# Minibinder mutations against a Paenibacillus LytTR-type domain

This site posed the problem of covering exposed aliphatic and aromatic side chains while accommodating the charged and polar groups among them. The target was an HTH LytTR-type domain-containing protein from Paenibacillus, and the binder was an 85-residue helical minibinder. All structures and effects on binding described here were predicted by computer, not measured at the bench.

Target sequence: MNIQLVHNRLIIAKRDQIVYLDLSEIIFIERIGQKTLIHTDTQEIYVYVSLKDLMGILPDMFVRSHKSFIVNVFNLKELNFFNRNTYEAYYKNRKTALVSKRVIRQSITLNQVGTQ

Starting binder: GAVALQILGISRYLKRRNPELNEELNAAFQGLKDPTPEEEEELSKAAEKVLRAIMNGEDVTEPVKKLIAAGRRIKRAAEERRRRQ

Co-folded model of the target and the binder:
């Protein structure tokens, strides 16, 4: 396993470096092909770990918001319409992540804020 | 919107650690519909305080109770507005 969580930091062991990343810096994570891209406001860190495996190590404030995204709800400020099944979360530096309406509707813990 | 995902994350945190408080949280937000933008901001700020406590490893009981109280109050206000329309 080349990724582990220690004291709110992801430790990412790559071939020729070790990356230390505070969870608070992560805004969302997206899947692109066989690569997973961890986003901060200013960085993109590629890893070769599935979103499913990441959900197994990330704390509860990270939500699998879409088949291709994990969102850190601490940094989440607004959702906008994307299409009839999907919202779009906006972040700094033109970064966006997707949130499916199904995830919001199927949450038994929220029972569904708002008209959307 | 965004508050819904914040509440989901908080509820996942509480489910194993304080199930009774989690039940209160879920009940407070169950059926909340059409909060005003000001109400939504108030809920988001209260949720952020809980999330910050989680991130810092601090006791979450007081901020969760405040979030619950805000949810109950705003839900009552939203229901009252719908009955007058």
């Amino acid at each position: 396993m080349n990724i582990q969580l220690v004291h709110n930091r992801l430790i990412i062991a790559k071939r020729d470096q070790i990356v230390y990343l505070d969870l608070s810096e992560i805004i969302f994570i997206e899947r692109i092909g066989q690569k997973t891209l961890i986003h901060t406001d200013t960085q993109e860190i590629y890893v070769y770990v599935s979103l499913k495996d990441l959900m197994g190590i990330l704390p509860d404030m990270f939500v699998r918001s879409h088949k291709s995204f994990i969102v850190n709800v601490f940094n989440l400020k607004e959702l906008n319409f994307f299409n009839r099944n999907t919202y779009e979360a906006y972040y700094k530096n033109r970064k966006t992540a997707l949130v499916s309406k199904r995830v919001i509707r199927q949450s038994i813990t929220l029972n569904q804020v708002g008209t959307q | 919107g965004a508050v819904a995902l914040q509440i989901l994350g908080i509820s996942r945190y509480l489910k194993r650690r304080n199930p009774e408080l989690n039940e209160e949280l879920n009940a407070a937000f169950q059926g909340l519909k059409d909060p005003t933008p000001e109400e939504e901001e108030e809920l988001s700020k209260a949720a952020e305080k809980v999330l910050r406590a989680i991130m810092n490893g601090e006791d979450v009981t007081e901020p969760v109770k405040k979030l619950i109280a805000a949810g109950r109050r705003i839900k009552r206000a939203a229901e009252e507005r719908r009955r007058r329309q």

Initially, the binder's first helix lay against target Val63, Leu76, Val99, Ile104 and Leu110, with its arginines reaching target Asp60. Its third helix covered target Met61, Val73 and Phe74. Each mutant was built on the best design so far and compared with it.

## Ala2Val/Gly9Ala/Gln30Gly/Arg52Met

This mutant scored above the starting design and was kept. In the first helix, Val2 added target Glu78 to an existing contact with Leu76, and Ala9 met target Met61 and Val73 where glycine had only grazed Asp60. In the third helix, Met52 settled against target Phe74, which arginine had hardly reached, while loop Gly30 largely released target Asn111. Extra nonpolar contact plausibly helped, though no mutation was isolated.

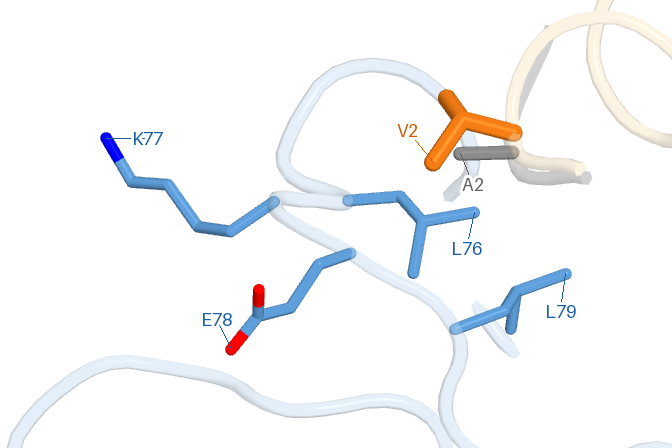
Ala2Val beside target Leu76, Lys77, Glu78 and Leu79, with the old side chain gray, the new one orange and target residues blue. In every panel, a dashed line is a polar contact in that particular model; a bond that most other predictions lack is treated as absent in the text.

## Asn26Ala/Glu48His

The modelled interaction became much stronger, and both mutations were carried forward. Second-helix position 26 moved from target Asn111 to Ile108. Glu48, in the third helix, had by now no stable partner, whereas histidine rested on target Phe74. A ring probably suited this aromatic neighbor better than a carboxylate, but either mutation could have contributed.

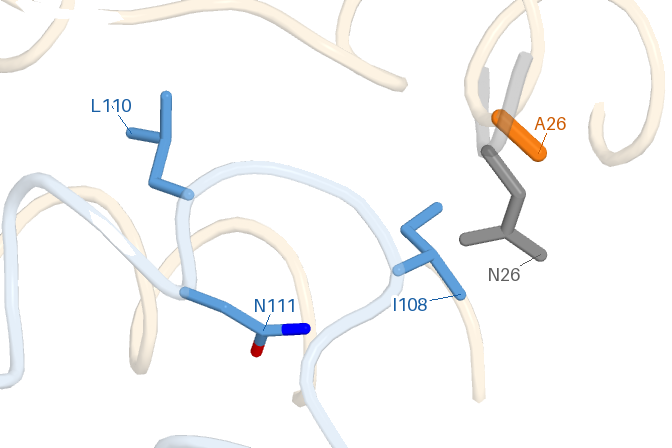
Asn26Ala with target Ile108, Leu110 and Asn111.

## Ile54Met

Ile54Met was predicted to be helpful and was retained. Both side chains touched target Met61 from the third helix, and flexible methionine may have fitted it more comfortably. Elsewhere, binder Ile7 and Leu8 gained target Asn111 and Val63, while Leu5 and Arg12 lost contacts with target Val73 and Phe62.

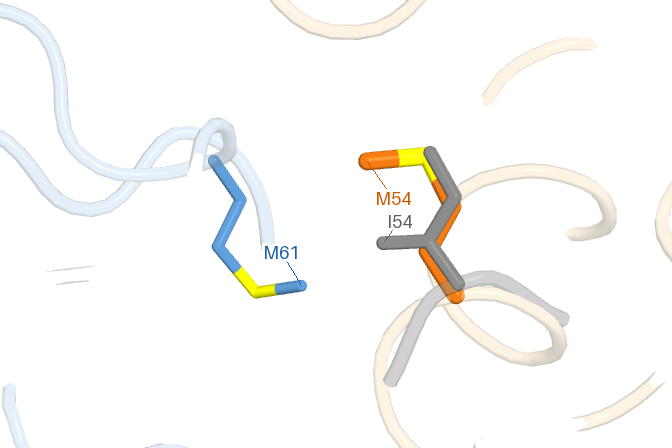
Ile54Met next to target Met61.

## Met55Val

This third-helix mutation was predicted to be very damaging and was dropped. Methionine had spanned target Ser24, Met61 and Phe74. Valine no longer reached Ser24, and the binder shifted, suggesting that a long side chain helped seat this helix.

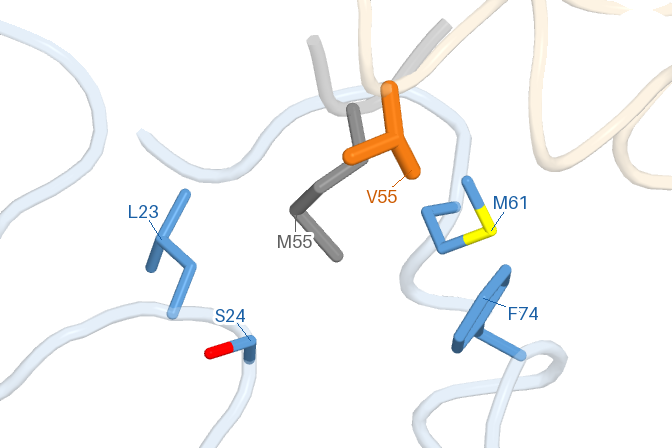
Met55Val among target Leu23, Ser24, Met61 and Phe74.

## Leu8Glu/Phe29Arg

The mutant scored below the best design so far and was discarded. First-helix Leu8 had lain against target Val63 and Ser107, but glutamate only brushed Ser107. Second-helix Arg29 skimmed target Ser107, Ile108 and Asn111, where phenylalanine had lacked a lasting contact. Placing charge beside nonpolar surface was a possible cause.

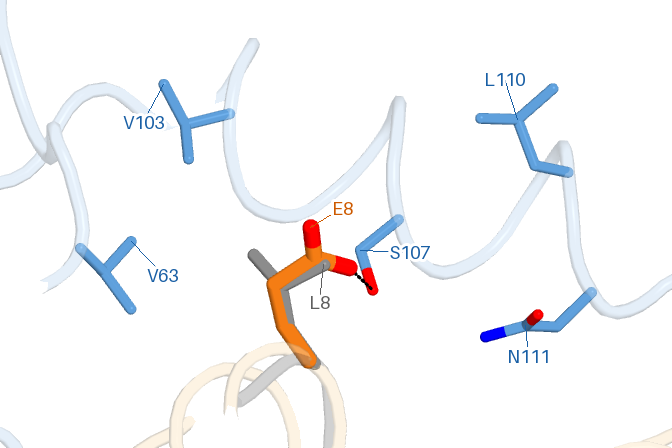
Leu8Glu with target Val63, Val103, Ser107, Leu110 and Asn111.

## Leu5Glu/Ala9Glu/Gly31Ala/Met55Leu

Predicted binding weakened sharply, and the set was rejected. The binder could not be placed reliably, leaving its new contacts unknown. Leu5 had sat among target Leu76, Val99 and Ile104, and Ala9 near target Asp60, both unpromising settings for glutamate. The mutations also altered Met55's side chain and loop Gly31 near target Gln112, so the cause remained unresolved.

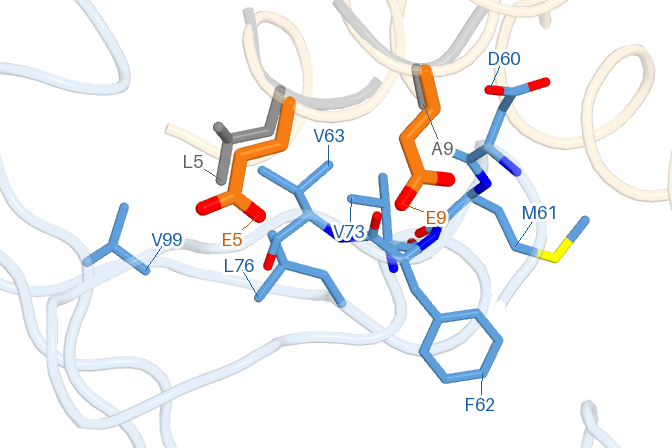
Leu5Glu and Ala9Glu laid onto the earlier pose, with target Asp60, Met61, Phe62, Val63, Val73, Leu76 and Val99.

## Ala26Val

Ala26Val was predicted to be harmless but brought no gain and was not kept. Alanine had most recently touched target Asn111, while valine only grazed it and Leu110. The Ile7 and Leu8 contacts gained with Ile54Met also disappeared, suggesting that they were dispensable.

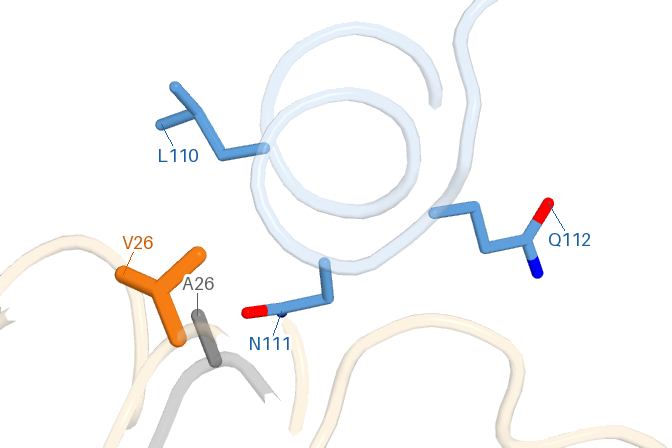
Ala26Val near target Leu110, Asn111 and Gln112.

## Leu8Tyr/Ser11His/Ala26Ser/Gly31Arg

This combination scored level with the best design so far, which stayed in place. Tyr8 preserved leucine's contacts with target Val63 and Ser107, so an aromatic ring apparently fitted there. First-helix His11 lost serine's hydrogen bond to target Asn111, Ser26 only brushed that residue, and Arg31 found no regular partner. Binder Arg12 replaced Arg16 in a salt bridge with target Asp60.

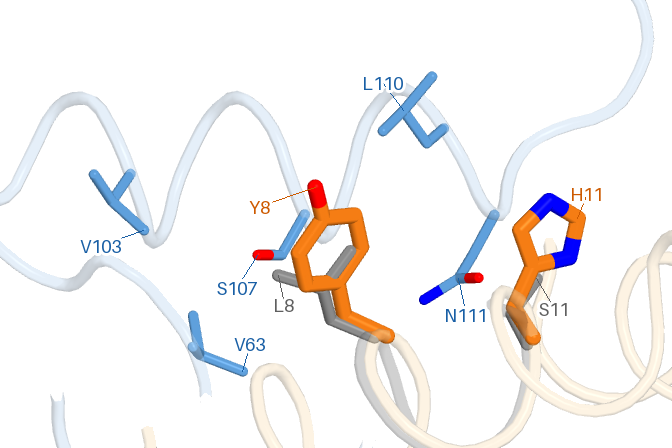
Leu8Tyr and Ser11His with target Val63, Val103, Ser107, Leu110 and Asn111.

## His48Lys/Met52Arg/Met54Ile/Lys65Gln

These mutations were predicted to be highly harmful and were abandoned. Lys48 and Arg52 still touched target Phe74, but brought two positive charges to it, perhaps an unfavorable arrangement. Ile54 undid an earlier gain and scarcely reached target Met61. Fourth-helix position 65 had no persistent target contact before or after.

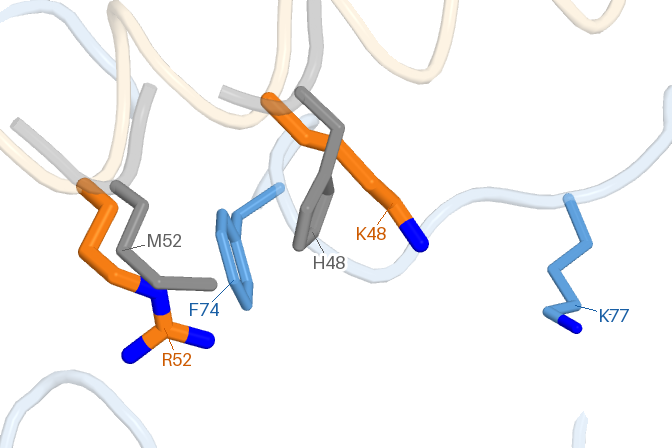
His48Lys and Met52Arg beside target Phe74 and Lys77.

## Ala4Val/Leu5Val/Ile7Pro/Tyr13Ser

The mutant scored far below the best design so far and was set aside, with no dependable binding geometry. In the first helix, Ala4's backbone had hydrogen-bonded to target Ser107, Leu5 had occupied its nonpolar patch, and Ile7 and Tyr13 had touched target Asn111 and Asp60. Proline may have disrupted the helix, and the smaller residues at 5 and 13 may have left gaps.

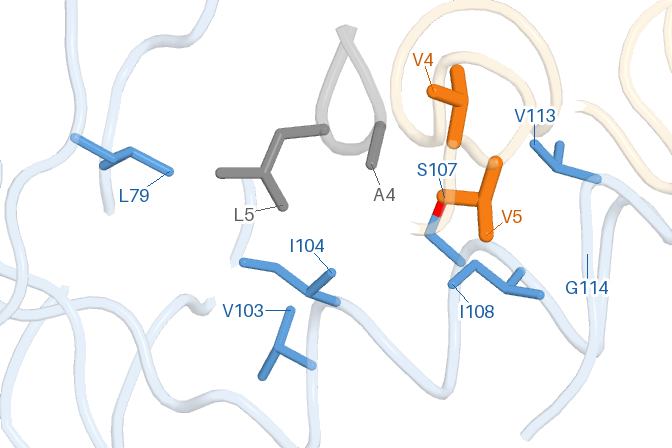
Leu5Val and Ala4Val laid onto the earlier pose, with target Leu79, Val103, Ile104, Ser107, Ile108, Val113 and Gly114.

## Gln6Glu

This mutation alone made the modelled interaction much weaker, so glutamine stayed. First-helix Gln6 had rested on target Val73, which glutamate hardly touched. Because the two are similar in shape, the likely cause was the added charge beside a nonpolar residue, or the loss of a hydrogen-bond donor.

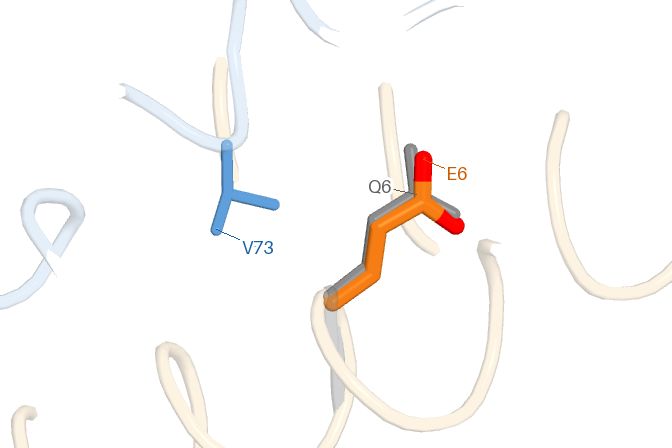
Gln6Glu next to target Val73.

## Leu5Tyr/Ala26Lys/Gly30Ser

The trio was predicted to be advantageous and became the best design so far. Tyr5 kept leucine's contacts with target Leu76, Val99 and Ile104, added Leu79 and Tyr87, and hydrogen-bonded to the target's Ser100 backbone. Lys26 and Ser30 only skimmed target Thr109, having left Asn111 and Gln112. The binder shifted, bringing its Val3 onto target Val113 and Ile7 onto Leu110. Fuller packing by tyrosine was a plausible explanation, though it was never tested alone.

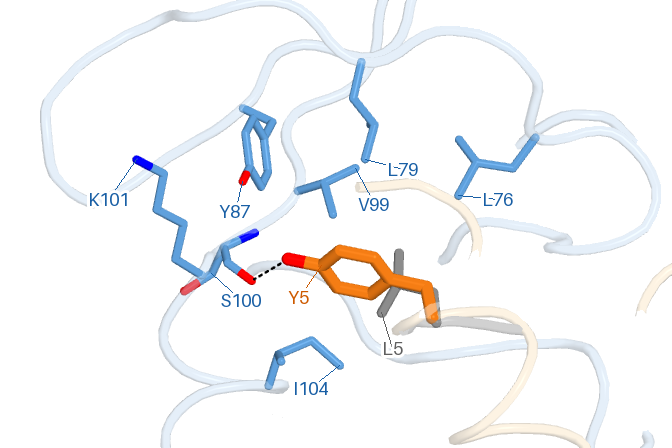
Leu5Tyr among target Leu76, Leu79, Tyr87, Val99, Ser100, Lys101 and Ile104.

## Arg17His/Phe29Leu/Leu32Lys/Leu51Arg

The modelled interaction weakened greatly, and none of these mutations was kept. Third-helix Arg51 held target Phe74 but lost leucine's contact with Val73. His17 gave up the salt bridge to target Asp60, Leu29 left target Val113, and loop Lys32 lost faint contacts with target Gln112 and Val113. The binder moved and Tyr5 left target Leu76, possibly because arginine fitted poorly at the nonpolar position 51.

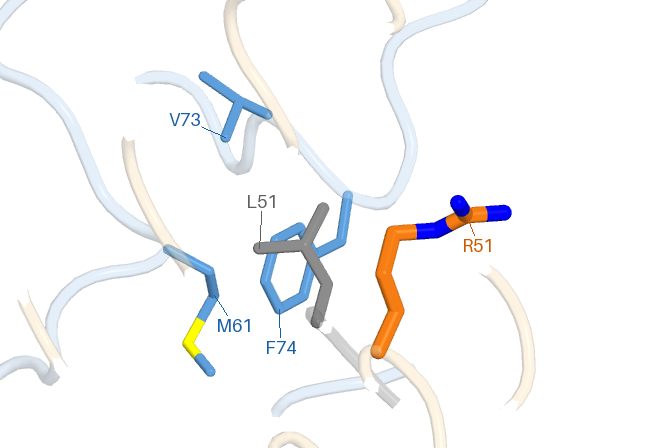
Leu51Arg with target Met61, Val73 and Phe74.

## Ile7Val/Lys33Gln/Asp34Leu

These mutations were predicted to be tolerated, without benefit, and were not adopted. Val7 retained isoleucine's contact with target Leu110. In the loop, Gln33 brushed target Gln112 as lysine had, and Leu34 reached target Gln116 where aspartate had grazed Gln112 and Thr115. This edge of the interface seemed permissive.

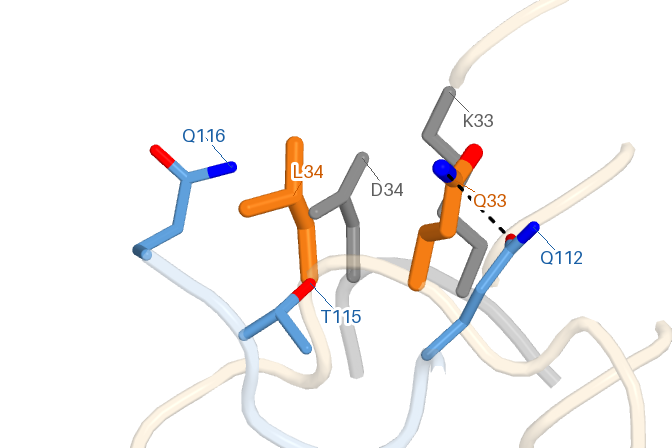
Asp34Leu and Lys33Gln near target Gln112, Thr115 and Gln116.

## Val2Lys/Ala9Gly/Ser11Gln

The mutant scored far below the best design so far and was rejected, with its placement on the target uncertain. Val2 had nestled against target Leu76, Lys77 and Leu79, so lysine might have been repelled by Lys77. Removing Ala9's methyl group, near target Met61 and Val73, could also have loosened the helix. Ser11 had no consistent contact to lose.

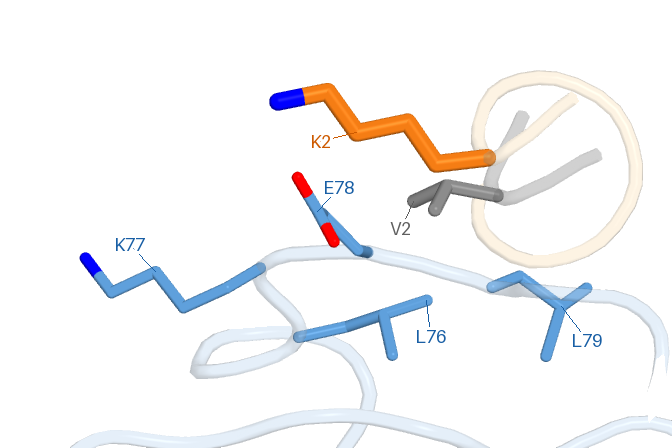
Val2Lys beside target Leu76, Lys77, Glu78 and Leu79.

## Val2Leu/Leu8Val/Asn56Arg

This set was predicted to be very harmful and was discarded. Leu2 kept target Leu76 and Lys77 but lost Leu79, while Val8 kept target Leu110 and exchanged Ile104 for Val103. Third-helix Arg56 lost asparagine's slight contact with target Asn8. Binder Tyr5 also left target Leu76, and His48 lost a hydrogen bond to the target's Phe74 backbone. Shape therefore seemed to matter even among nonpolar residues.

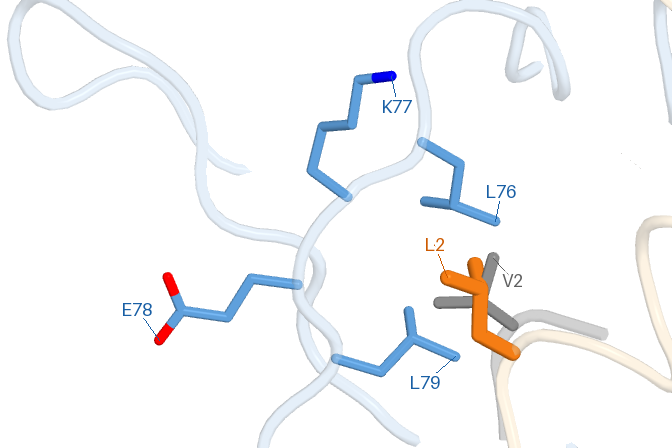
Val2Leu with target Leu76, Lys77, Glu78 and Leu79.

## Arg17Phe

The modelled interaction was essentially unchanged, and arginine was retained. Phenylalanine lost the first helix's salt bridge to target Asp60 and found no new partner. Neighboring binder Arg16 took over that bridge, which may have compensated.

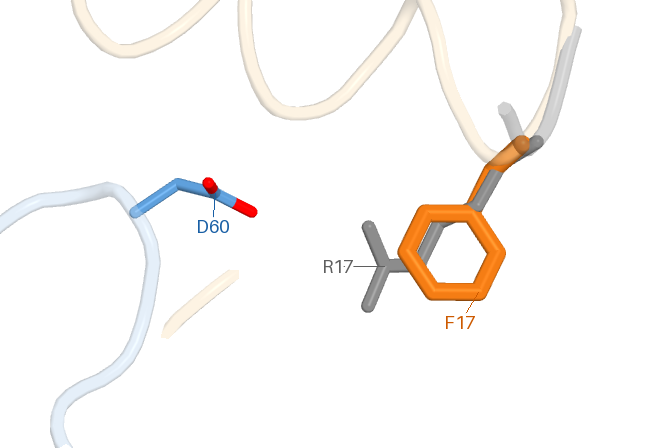
Arg17Phe near target Asp60.

## The final design

The best design overall came from the Leu5Tyr/Ala26Lys/Gly30Ser mutant. It scored far above the start, had a confidently predicted interface, and differed from the start by Ala2Val/Leu5Tyr/Gly9Ala/Asn26Lys/Gln30Ser/Glu48His/Arg52Met/Ile54Met.

Final binder: GVVAYQILAISRYLKRRNPELNEELKAAFSGLKDPTPEEEEELSKAAHKVLMAMMNGEDVTEPVKKLIAAGRRIKRAAEERRRRQ

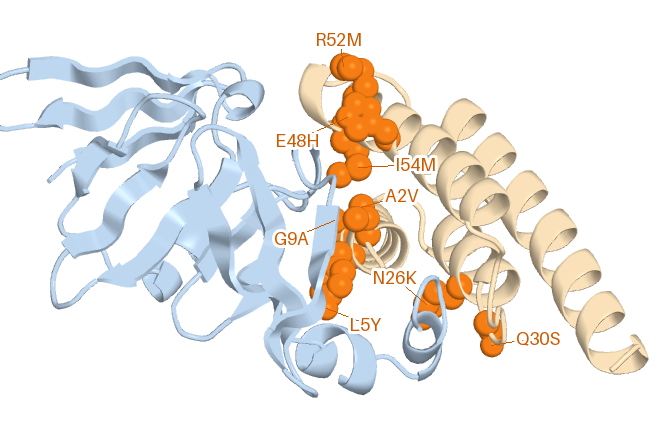
The final complex, with the target pale blue, the binder pale orange and side chains that differ from the start as orange spheres.

## What the predictions favored

The predictions favored close, mostly uncharged packing from two binder helices. In the first, this meant valine at 2, tyrosine at 5 against target Leu76, Leu79, Tyr87, Val99 and Ile104, glutamine at 6, alanine at 9, and a bulky residue such as leucine at 8. In the third, it meant His48, Leu51 and Met52 around target Phe74, with methionines at 54 and 55 against target Met61. Binder positions 17, 26 and the loop at 31, 33 and 34 appeared more forgiving.

The clearest mutations to avoid were Gln6Glu and Met55Val, each predicted to be very damaging alone. Mutants with new charges at 2, 5, 8, 9 or 51, positive charges at both 48 and 52, or proline in the first helix also scored lower, although accompanying mutations left individual effects uncertain.